# Nanobody variants against Replication factor A protein 3

The target was Replication factor A protein 3 from leotiomyceta.

Target sequence: MSEATPRITAPYLGEFSHRTVRVVGKVSQLRGMEATIDSGGDIIVHLNMDSHLHVGNTFEFIGKVGQDLSLKVMASTDMGPNVDFSAYEALVDATHRYSEIFYDKN

Starting nanobody, numbered sequentially along the chain: DVQLVESGGGLVQPGGSLRLSCAASGFIDGLRLMGWFRQAPGKEREFIGSIFLKSGRAVYAVSEKGRFTISRDNSKNTLYLQMNSLRPEDTAVYYCAARIFESSGESYDYWGQGTLVTVSS

Structure prediction before any mutation:
């Protein structure tokens, strides 16, 4: 069964071009309407007017993966500075080992 | 004020390997990442992958399927694309591209003129 909004980390971006995804990552740089997050690799995120990021905090983003593998943010949620990313990463990796079972790759 | 020049394209047989180079010059201090695209005849331009210049981390589109590796030589300001196990479907013009911080809504700000790769027996 595929999820409508699959959870990914940076290494999986290439498989989800043009798809809406959930990404958890720590904000490392913020300049204007653009940020870099670390989600097992670097992701460029394009913010909207409602985005209020804090460098050093981990956020969950819902957004659309562009052809260049950047993320156009639709929603963001502040998870604070103390998130266990290793647990999230392990869950995401397990999900994608069985990609034909967990989501539609059309 | 950034110039990108690709080289290394040519004719190669299926199963072969080829390494493309992209020399960057001009005001390159403002670049955030560099990447590779390709465009086969009659097809849309396809993203291959990119490398973040500060971290050295690369990200790849699924179409490369582990056959392509992006790297760079900081001392020469040169980006590389190592292509292995080439197939006729990899025939395309390959483009180097670069992005600055706070690009104005475009994916990449600077583009090279391309180098042709032909995979044919």
């Amino acid at each position: 069964m595929s999820e409508a909004t699959p959870r990914i980390t940076a290494p999986y971006l290439g498989e989800f071009s043009h798809r809406t995804v959930r990404v958890v990552g720590k904000v490392s740089q913020l300049r204007g309407m653009e940020a870099t997050i670390d989600s097992g690799g670097d992701i460029i995120v394009h913010l909207n007017m409602d985005s209020h990021l804090h460098v050093g905090n981990t956020f969950e983003f819902i957004g659309k993966v562009g052809q260049d593998l950047s993320l156009k943010v639709m929603a963001s949620t502040d998870m604070g500075p103390n998130v266990d990313f290793s647990a999230y990463e392990a869950l995401v990796d397990a999900t994608h080992r069985y990609s034909e079972i967990f989501y539609d790759k059309n | 004020d950034v110039q990108l020049v690709e080289s290394g394209g040519g004719l190669v047989q299926p199963g072969g390997s080829l390494r493309l180079s992209c020399a960057a010059s001009g005001f390159i201090d403002g670049l955030r990442l560099m990447g590779w695209f390709r465009q086969a005849p009659g097809k849309e331009r396809e993203f291959i992958g990119s490398i973040f210049l500060k971290s050295g981390r690369a990200v790849y589109a699924v179409s490369e399927k582990g056959r392509f590796t992006i790297s760079r030589d900081n001392s020469k300001n040169t980006l590389y694309l190592q292509m292995n196990s080439l197939r006729p479907e990899d025939t395309a013009v390959y483009y180097c591209a670069a992005r600055i911080f706070e690009s104005s809504g475009e994916s990449y700000d600077y583009w090279g003129q391309g180098t042709l790769v032909t995979v044919s027996s």

All structures were predicted, and every binding outcome was computed from them rather than measured.

## V59F

The CDR2 mutation V59F lowered predicted affinity relative to the starting design, which served as the first reference. Neither nanobody could be placed reliably on the target, so no contact explained the cost of the larger side chain.

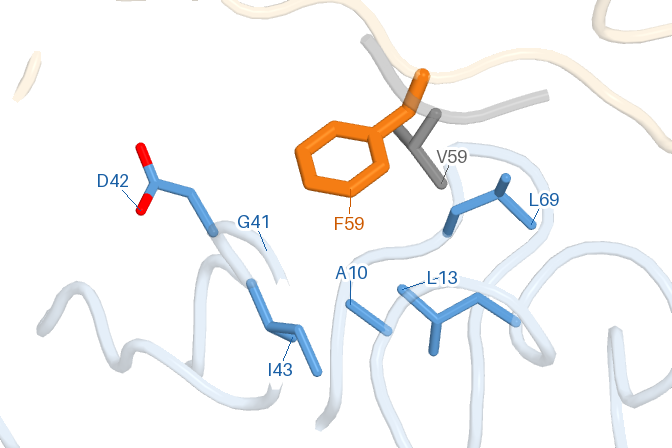
V59F, with the old side chain in gray, the new one in orange, and target residues including Leu13, Asp42 and Leu69 in blue. Here and below, any dashes link polar atoms that lie close in one sampled model; the discussion ignores those that don't recur across predictions.

## R32V

R32V, in CDR1, was disfavored by the calculation. It exchanged a long cation for a short, branched hydrophobe, but the binding mode stayed uncertain and offered no explanation.

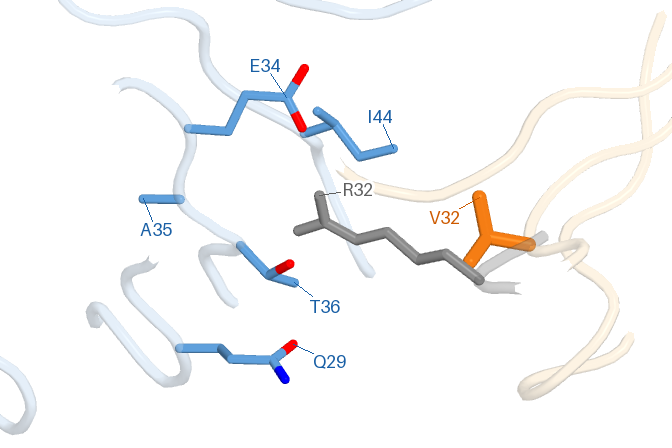
R32V with target Glu34, Thr36 and Ile44.

## E102R and S103E

Predicted affinity was lower when E102R and S103E were combined in CDR3. One reversed a charge and the other added an acid beside it. Their effects could not be separated, and there was no dependable complex to inspect.

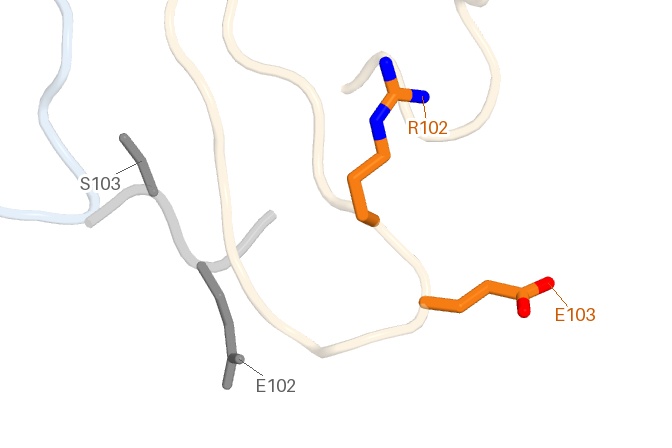
E102R and S103E, with the old binder laid onto the new pose and no target residue close enough to draw.

## S107R

The calculation disfavored S107R. A large, positive side chain in place of this CDR3 serine left the nanobody's placement unresolved.

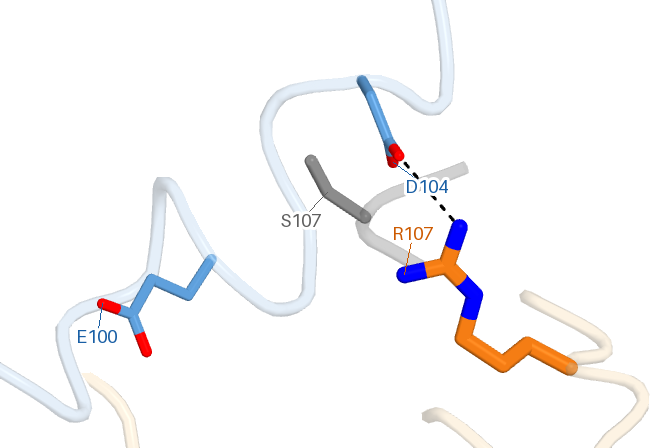
S107R with target Glu100 and Asp104, the old binder laid onto the new pose.

## F101Y

F101Y, which added a hydroxyl to a CDR3 aromatic ring, gave lower predicted affinity. The models were too uncertain to show why, and the starting design remained the reference.

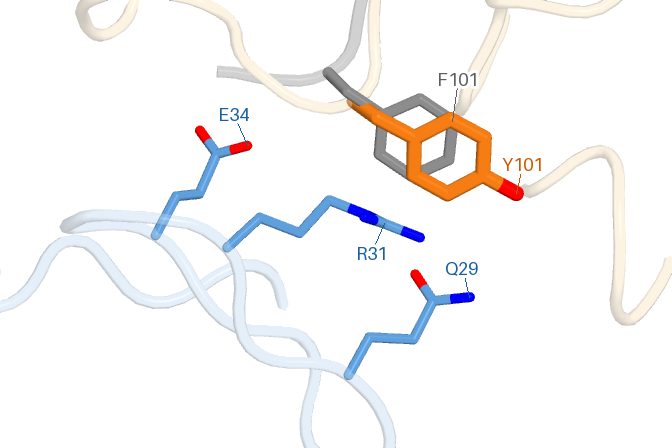
F101Y with target Gln29, Arg31 and Glu34.

## R32L and R99K

Together, R32L in CDR1 and R99K in CDR3 raised predicted affinity, and this variant became the reference. The nanobody now adopted a well-defined pose, with its Leu32 against target Ile44 and its Lys99 in a salt bridge with target Glu34.

Leucine plausibly suited the nonpolar isoleucine better than arginine had, while lysine kept the charge needed to pair with the acid. Neither could take sole credit. Valine alone at position 32 had been disfavored, so leucine's longer reach, the accompanying lysine or both may have mattered.

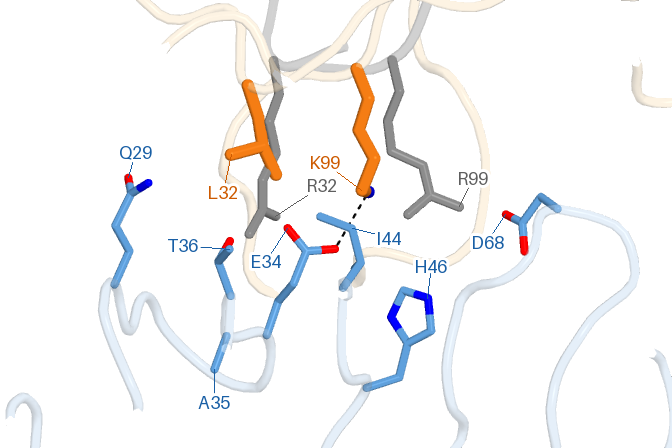
R32L and R99K with target Glu34, Thr36, Ile44 and His46.

## Y108N

Predicted affinity was far lower with Y108N in CDR3. The binder's Tyr108 had only grazed target Asp68, yet with asparagine the pose became unreliable. So slight a contact did not explain the loss, though the ring may have helped support the loop.

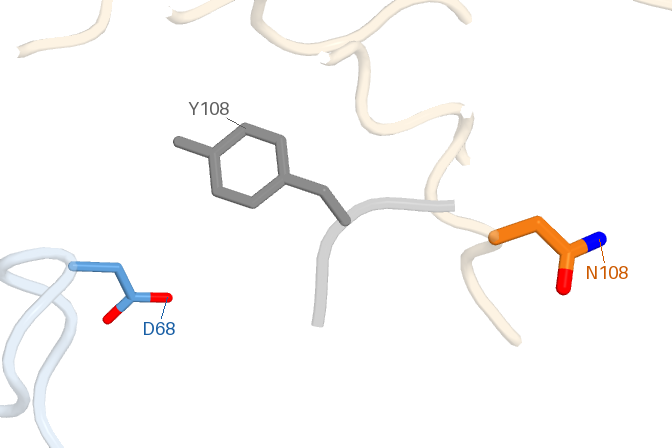
Y108N with target Asp68, the variant laid onto the earlier design's pose.

## S55H

In CDR2, S55H was disfavored by the calculation. The binder's Ser55 had formed a hydrogen bond to target Asp42, whereas the histidine variant had no clear placement. Histidine can also donate a hydrogen bond, but its ring probably could not match the geometry of a small hydroxyl.

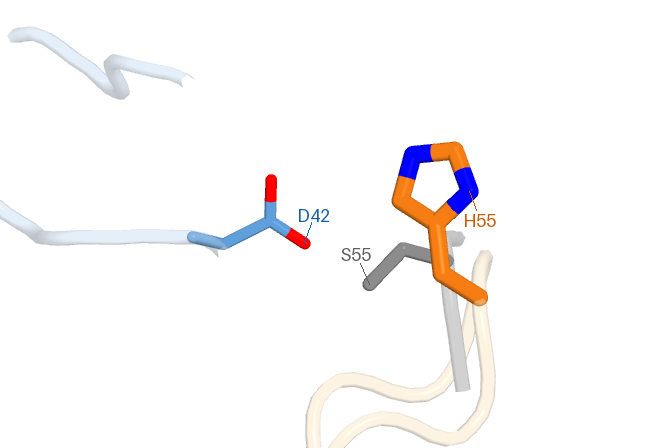
S55H with target Asp42.

## V59F with Leu32 and Lys99 in place

Made on the updated reference, V59F gave much lower predicted affinity. Val59 in CDR2 had rested against target Leu69, and phenylalanine left the binding mode undefined. Since the mutation was disfavored in both backgrounds, a compact hydrophobe seemed to suit this position better than a ring.

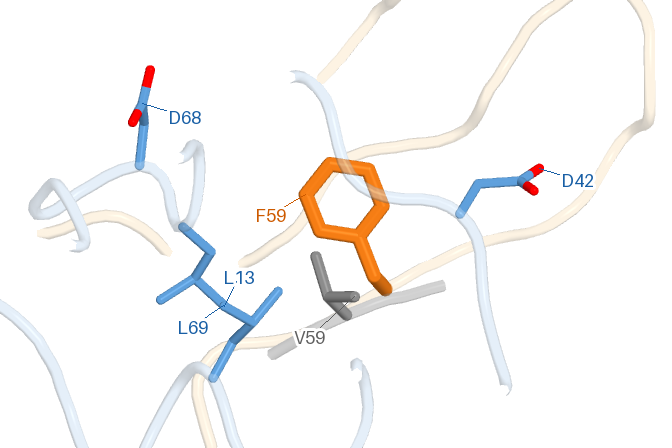
V59F with target Leu13, Asp42, Asp68 and Leu69.

## F101P

F101P lowered predicted affinity. Phe101 in CDR3 had lain against target Gln29 and Arg31, whose long side chains offer surfaces for a flat ring to cover. No trustworthy pose remained with proline, which removed that ring and may also have distorted the loop backbone.

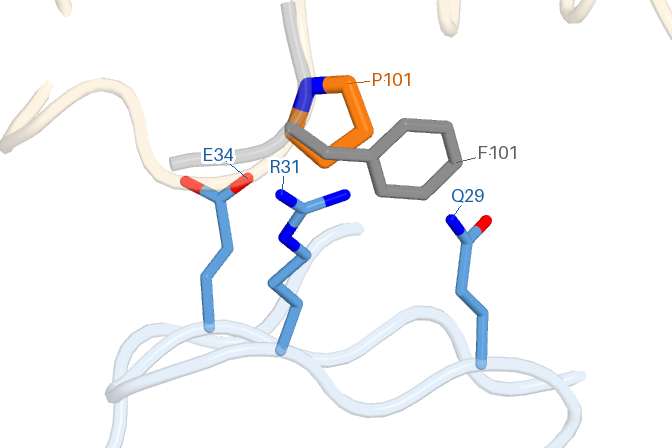
F101P with target Gln29, Arg31 and Glu34.

## L33R and S103E

The pairing of L33R in CDR1 with S103E in CDR3 was strongly disfavored by the calculation. In the reference, binder Leu33 had contacted target Ile44, while binder Ser103 only brushed target Arg31, Gly32 and Met33. The variant could not be placed with confidence. Putting a charge against isoleucine was a plausible cause, but S103E appeared in both this and an earlier disfavored pair and may have contributed.

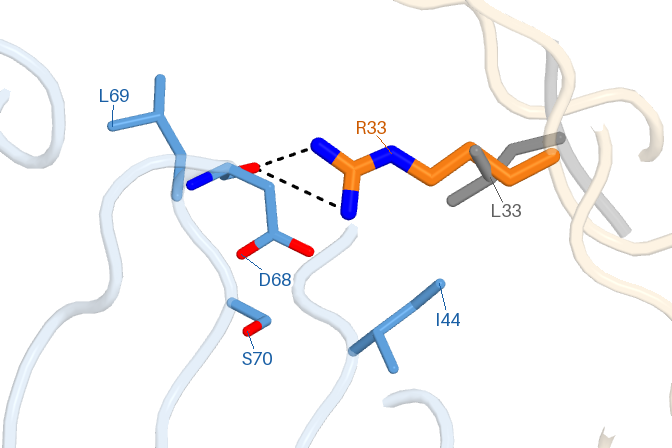
L33R with target Ile44, Asp68, Leu69 and Ser70.

## L32E and R57T

A variant carrying L32E in CDR1 and R57T in CDR2 had lower predicted affinity. Binder Leu32 had sat against target Ile44, and binder Arg57 had formed a salt bridge with target Asp38 while lying on target Gly41. The pose became uncertain after the exchange. Either an acid at a hydrophobic contact or the loss of arginine's charge and reach could have been responsible.

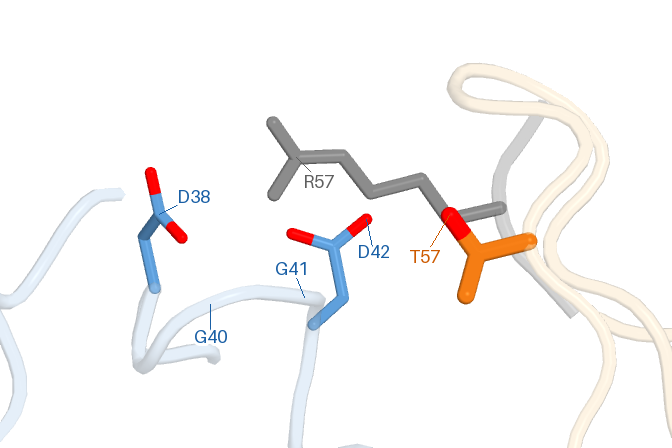
R57T with target Asp38, Gly40, Gly41 and Asp42.

## S55Y

With S55Y, predicted affinity fell sharply. The CDR2 serine's hydrogen bond to target Asp42 gave way to an unresolved interface. Tyrosine retains a hydroxyl but carries it much farther from the backbone. Taken with the histidine result, this suggested little room for a ring at binder position 55.

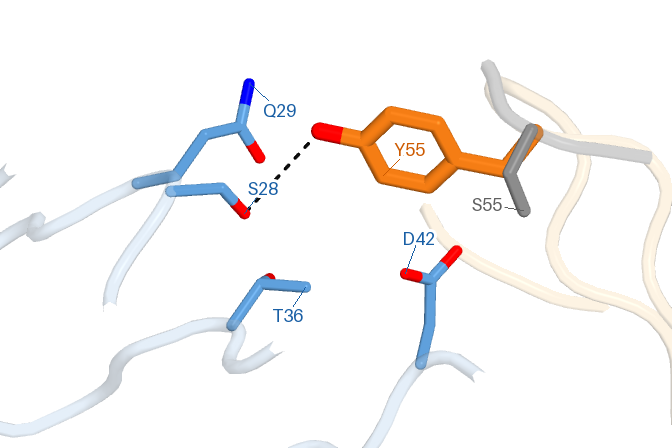
S55Y with target Ser28, Gln29, Thr36 and Asp42.

## F101S

The calculation heavily disfavored F101S. The CDR3 ring that had covered target Gln29 and Arg31 was gone, as was the defined pose. Serine lacks proline's backbone constraint, so lost aromatic packing was the simplest reading of both results. Even tyrosine had been disfavored in the starting design, hinting at a preference for phenylalanine itself.

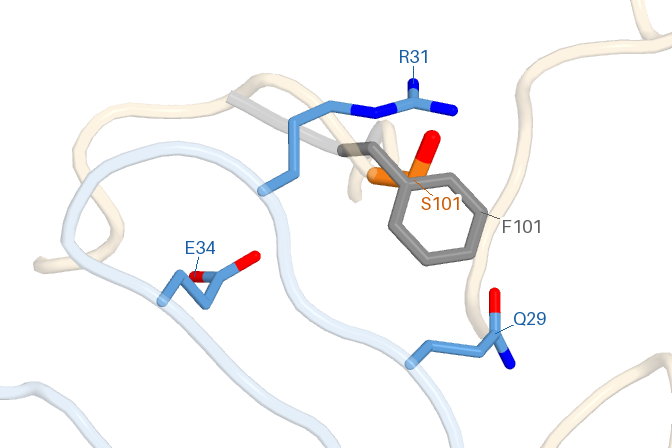
F101S with target Gln29, Arg31 and Glu34, the variant laid onto the earlier design's pose.

## E102G

E102G gave higher predicted affinity and joined R32L and R99K in the reference. Glu102 in CDR3 had made only marginal contact with target Arg31 and Glu34, whereas Gly102 formed a backbone hydrogen bond to that Glu34. Elsewhere, binder Leu32 gained contact with target Thr36, and binder Lys99 with target Ile44.

Removing one acid from beside another may have relieved repulsion, and glycine's flexibility may have let the backbone turn toward the carboxylate. The added contacts suggested that the nearby interface also settled more closely.

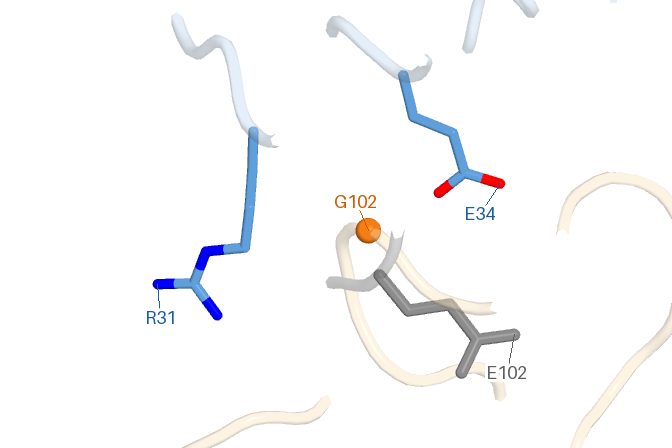
E102G with target Arg31 and Glu34.

## K99R

Restoring the original CDR3 arginine through K99R was disfavored by the calculation. The salt bridge to target Glu34 survived, but binder residue 99 no longer met target Ile44, and binder Leu32 lost its contact with target Thr36. This single mutation supported a role for lysine beyond charge, perhaps because its slimmer end fitted better than a broad guanidinium group. Lys99 was kept.

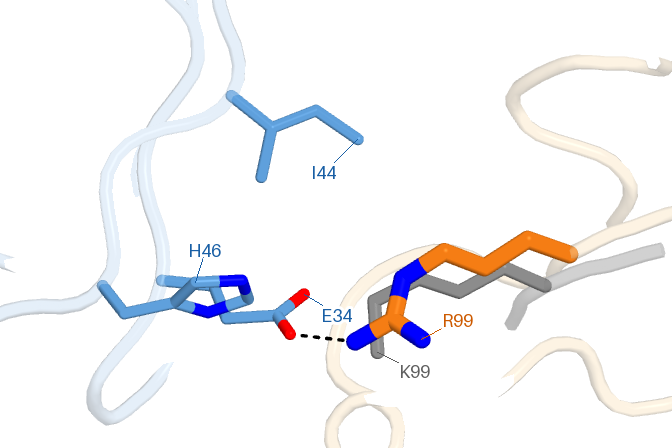
K99R with target Glu34, Ile44 and His46.

## E106L

Predicted affinity was essentially unchanged by E106L, and the reference kept its glutamate. Glu106 in CDR3 had leaned on target His46 and formed a salt bridge with target Lys72, while leucine preserved only the histidine contact. The salt bridge apparently added little, or leucine's nonpolar surface made up for it.

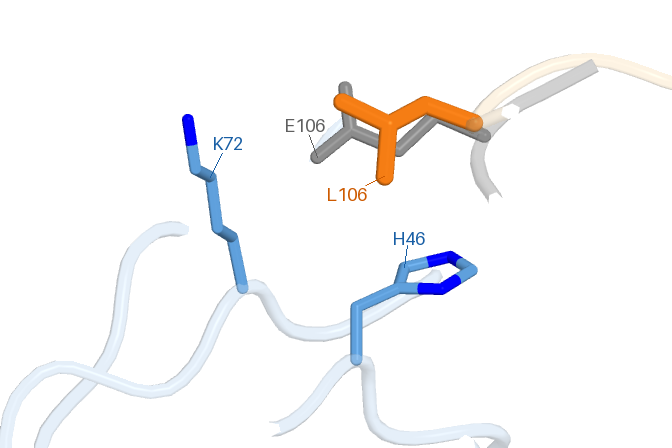
E106L with target His46 and Lys72.

## R57F

R57F in CDR2 gave far higher predicted affinity and was carried forward. Binder Arg57 had paired with target Asp38 and touched target Gly41. Phenylalanine gave up the salt bridge, kept the glycine contact and added packing against target Ala10, Pro11 and Asp42.

The ring thus reached from a target loop to the alanine and proline of a helix. Burying their nonpolar surfaces probably outweighed the ion pair, whose benefit is partly offset by the cost of stripping water from both charges.

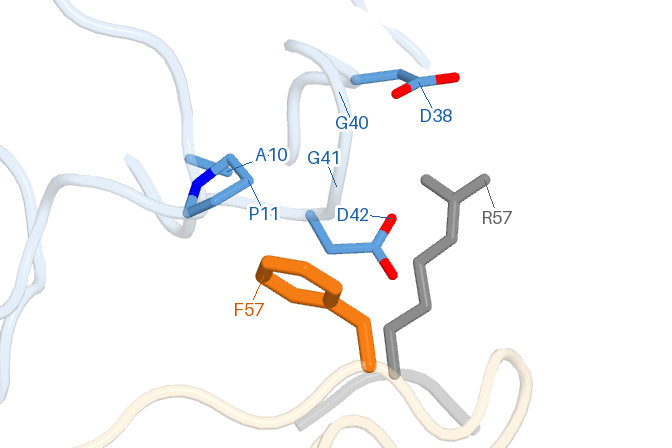
R57F with target Ala10, Pro11, Asp38, Gly41 and Asp42.

## The design with R32L, R57F, R99K and E102G

The best design overall combined R32L, R57F, R99K and E102G. It had a confidently modelled interface and far higher predicted affinity than the start.

Final sequence: DVQLVESGGGLVQPGGSLRLSCAASGFIDGLLLMGWFRQAPGKEREFIGSIFLKSGFAVYAVSEKGRFTISRDNSKNTLYLQMNSLRPEDTAVYYCAAKIFGSSGESYDYWGQGTLVTVSS

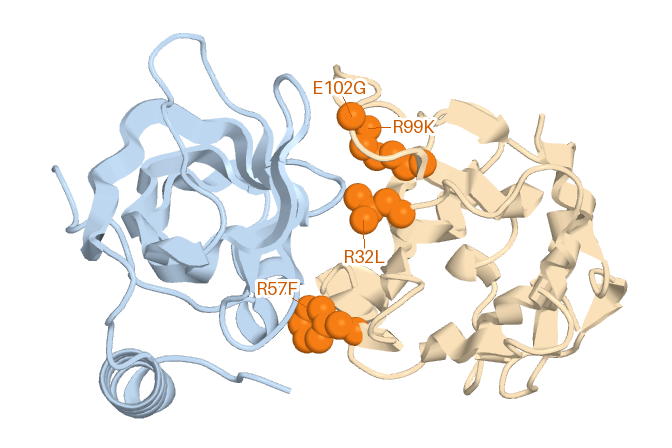
The whole final complex, with the target in pale blue, the binder in pale orange and the side chains that differ from the start as orange spheres.

## What the predictions favored

The predictions favored an aromatic ring on each of two binder loops. Phe57 covered target Ala10, Pro11, Gly41 and Asp42, while Phe101 lay across target Gln29 to Arg31 and Glu34 to Thr36. Aliphatic side chains supplied further packing, with binder Leu32 on target Thr36 and Ile44, and binder Val59 on target Leu69. Two binder residues that were never varied also made contact: framework Phe47 with target Gln67 to Leu69, and Phe52 with target Asp42 and Ile43.

Target Glu34 was best served by a lysine at binder position 99 and a glycine at 102, with backbone hydrogen bonds from both Gly102 and Ser104. Opposite target Asp42, the small hydroxyl of binder Ser55 was preferred. Binder position 106 accepted glutamate or leucine against target His46.

On the binder, the calculation argued against rings at positions 55 and 59, arginine at 99, the tested replacements of Phe101 and asparagine in place of Tyr108. Charges at positions 32 and 33, facing target Ile44, also looked unfavorable, although that evidence came only from paired mutations.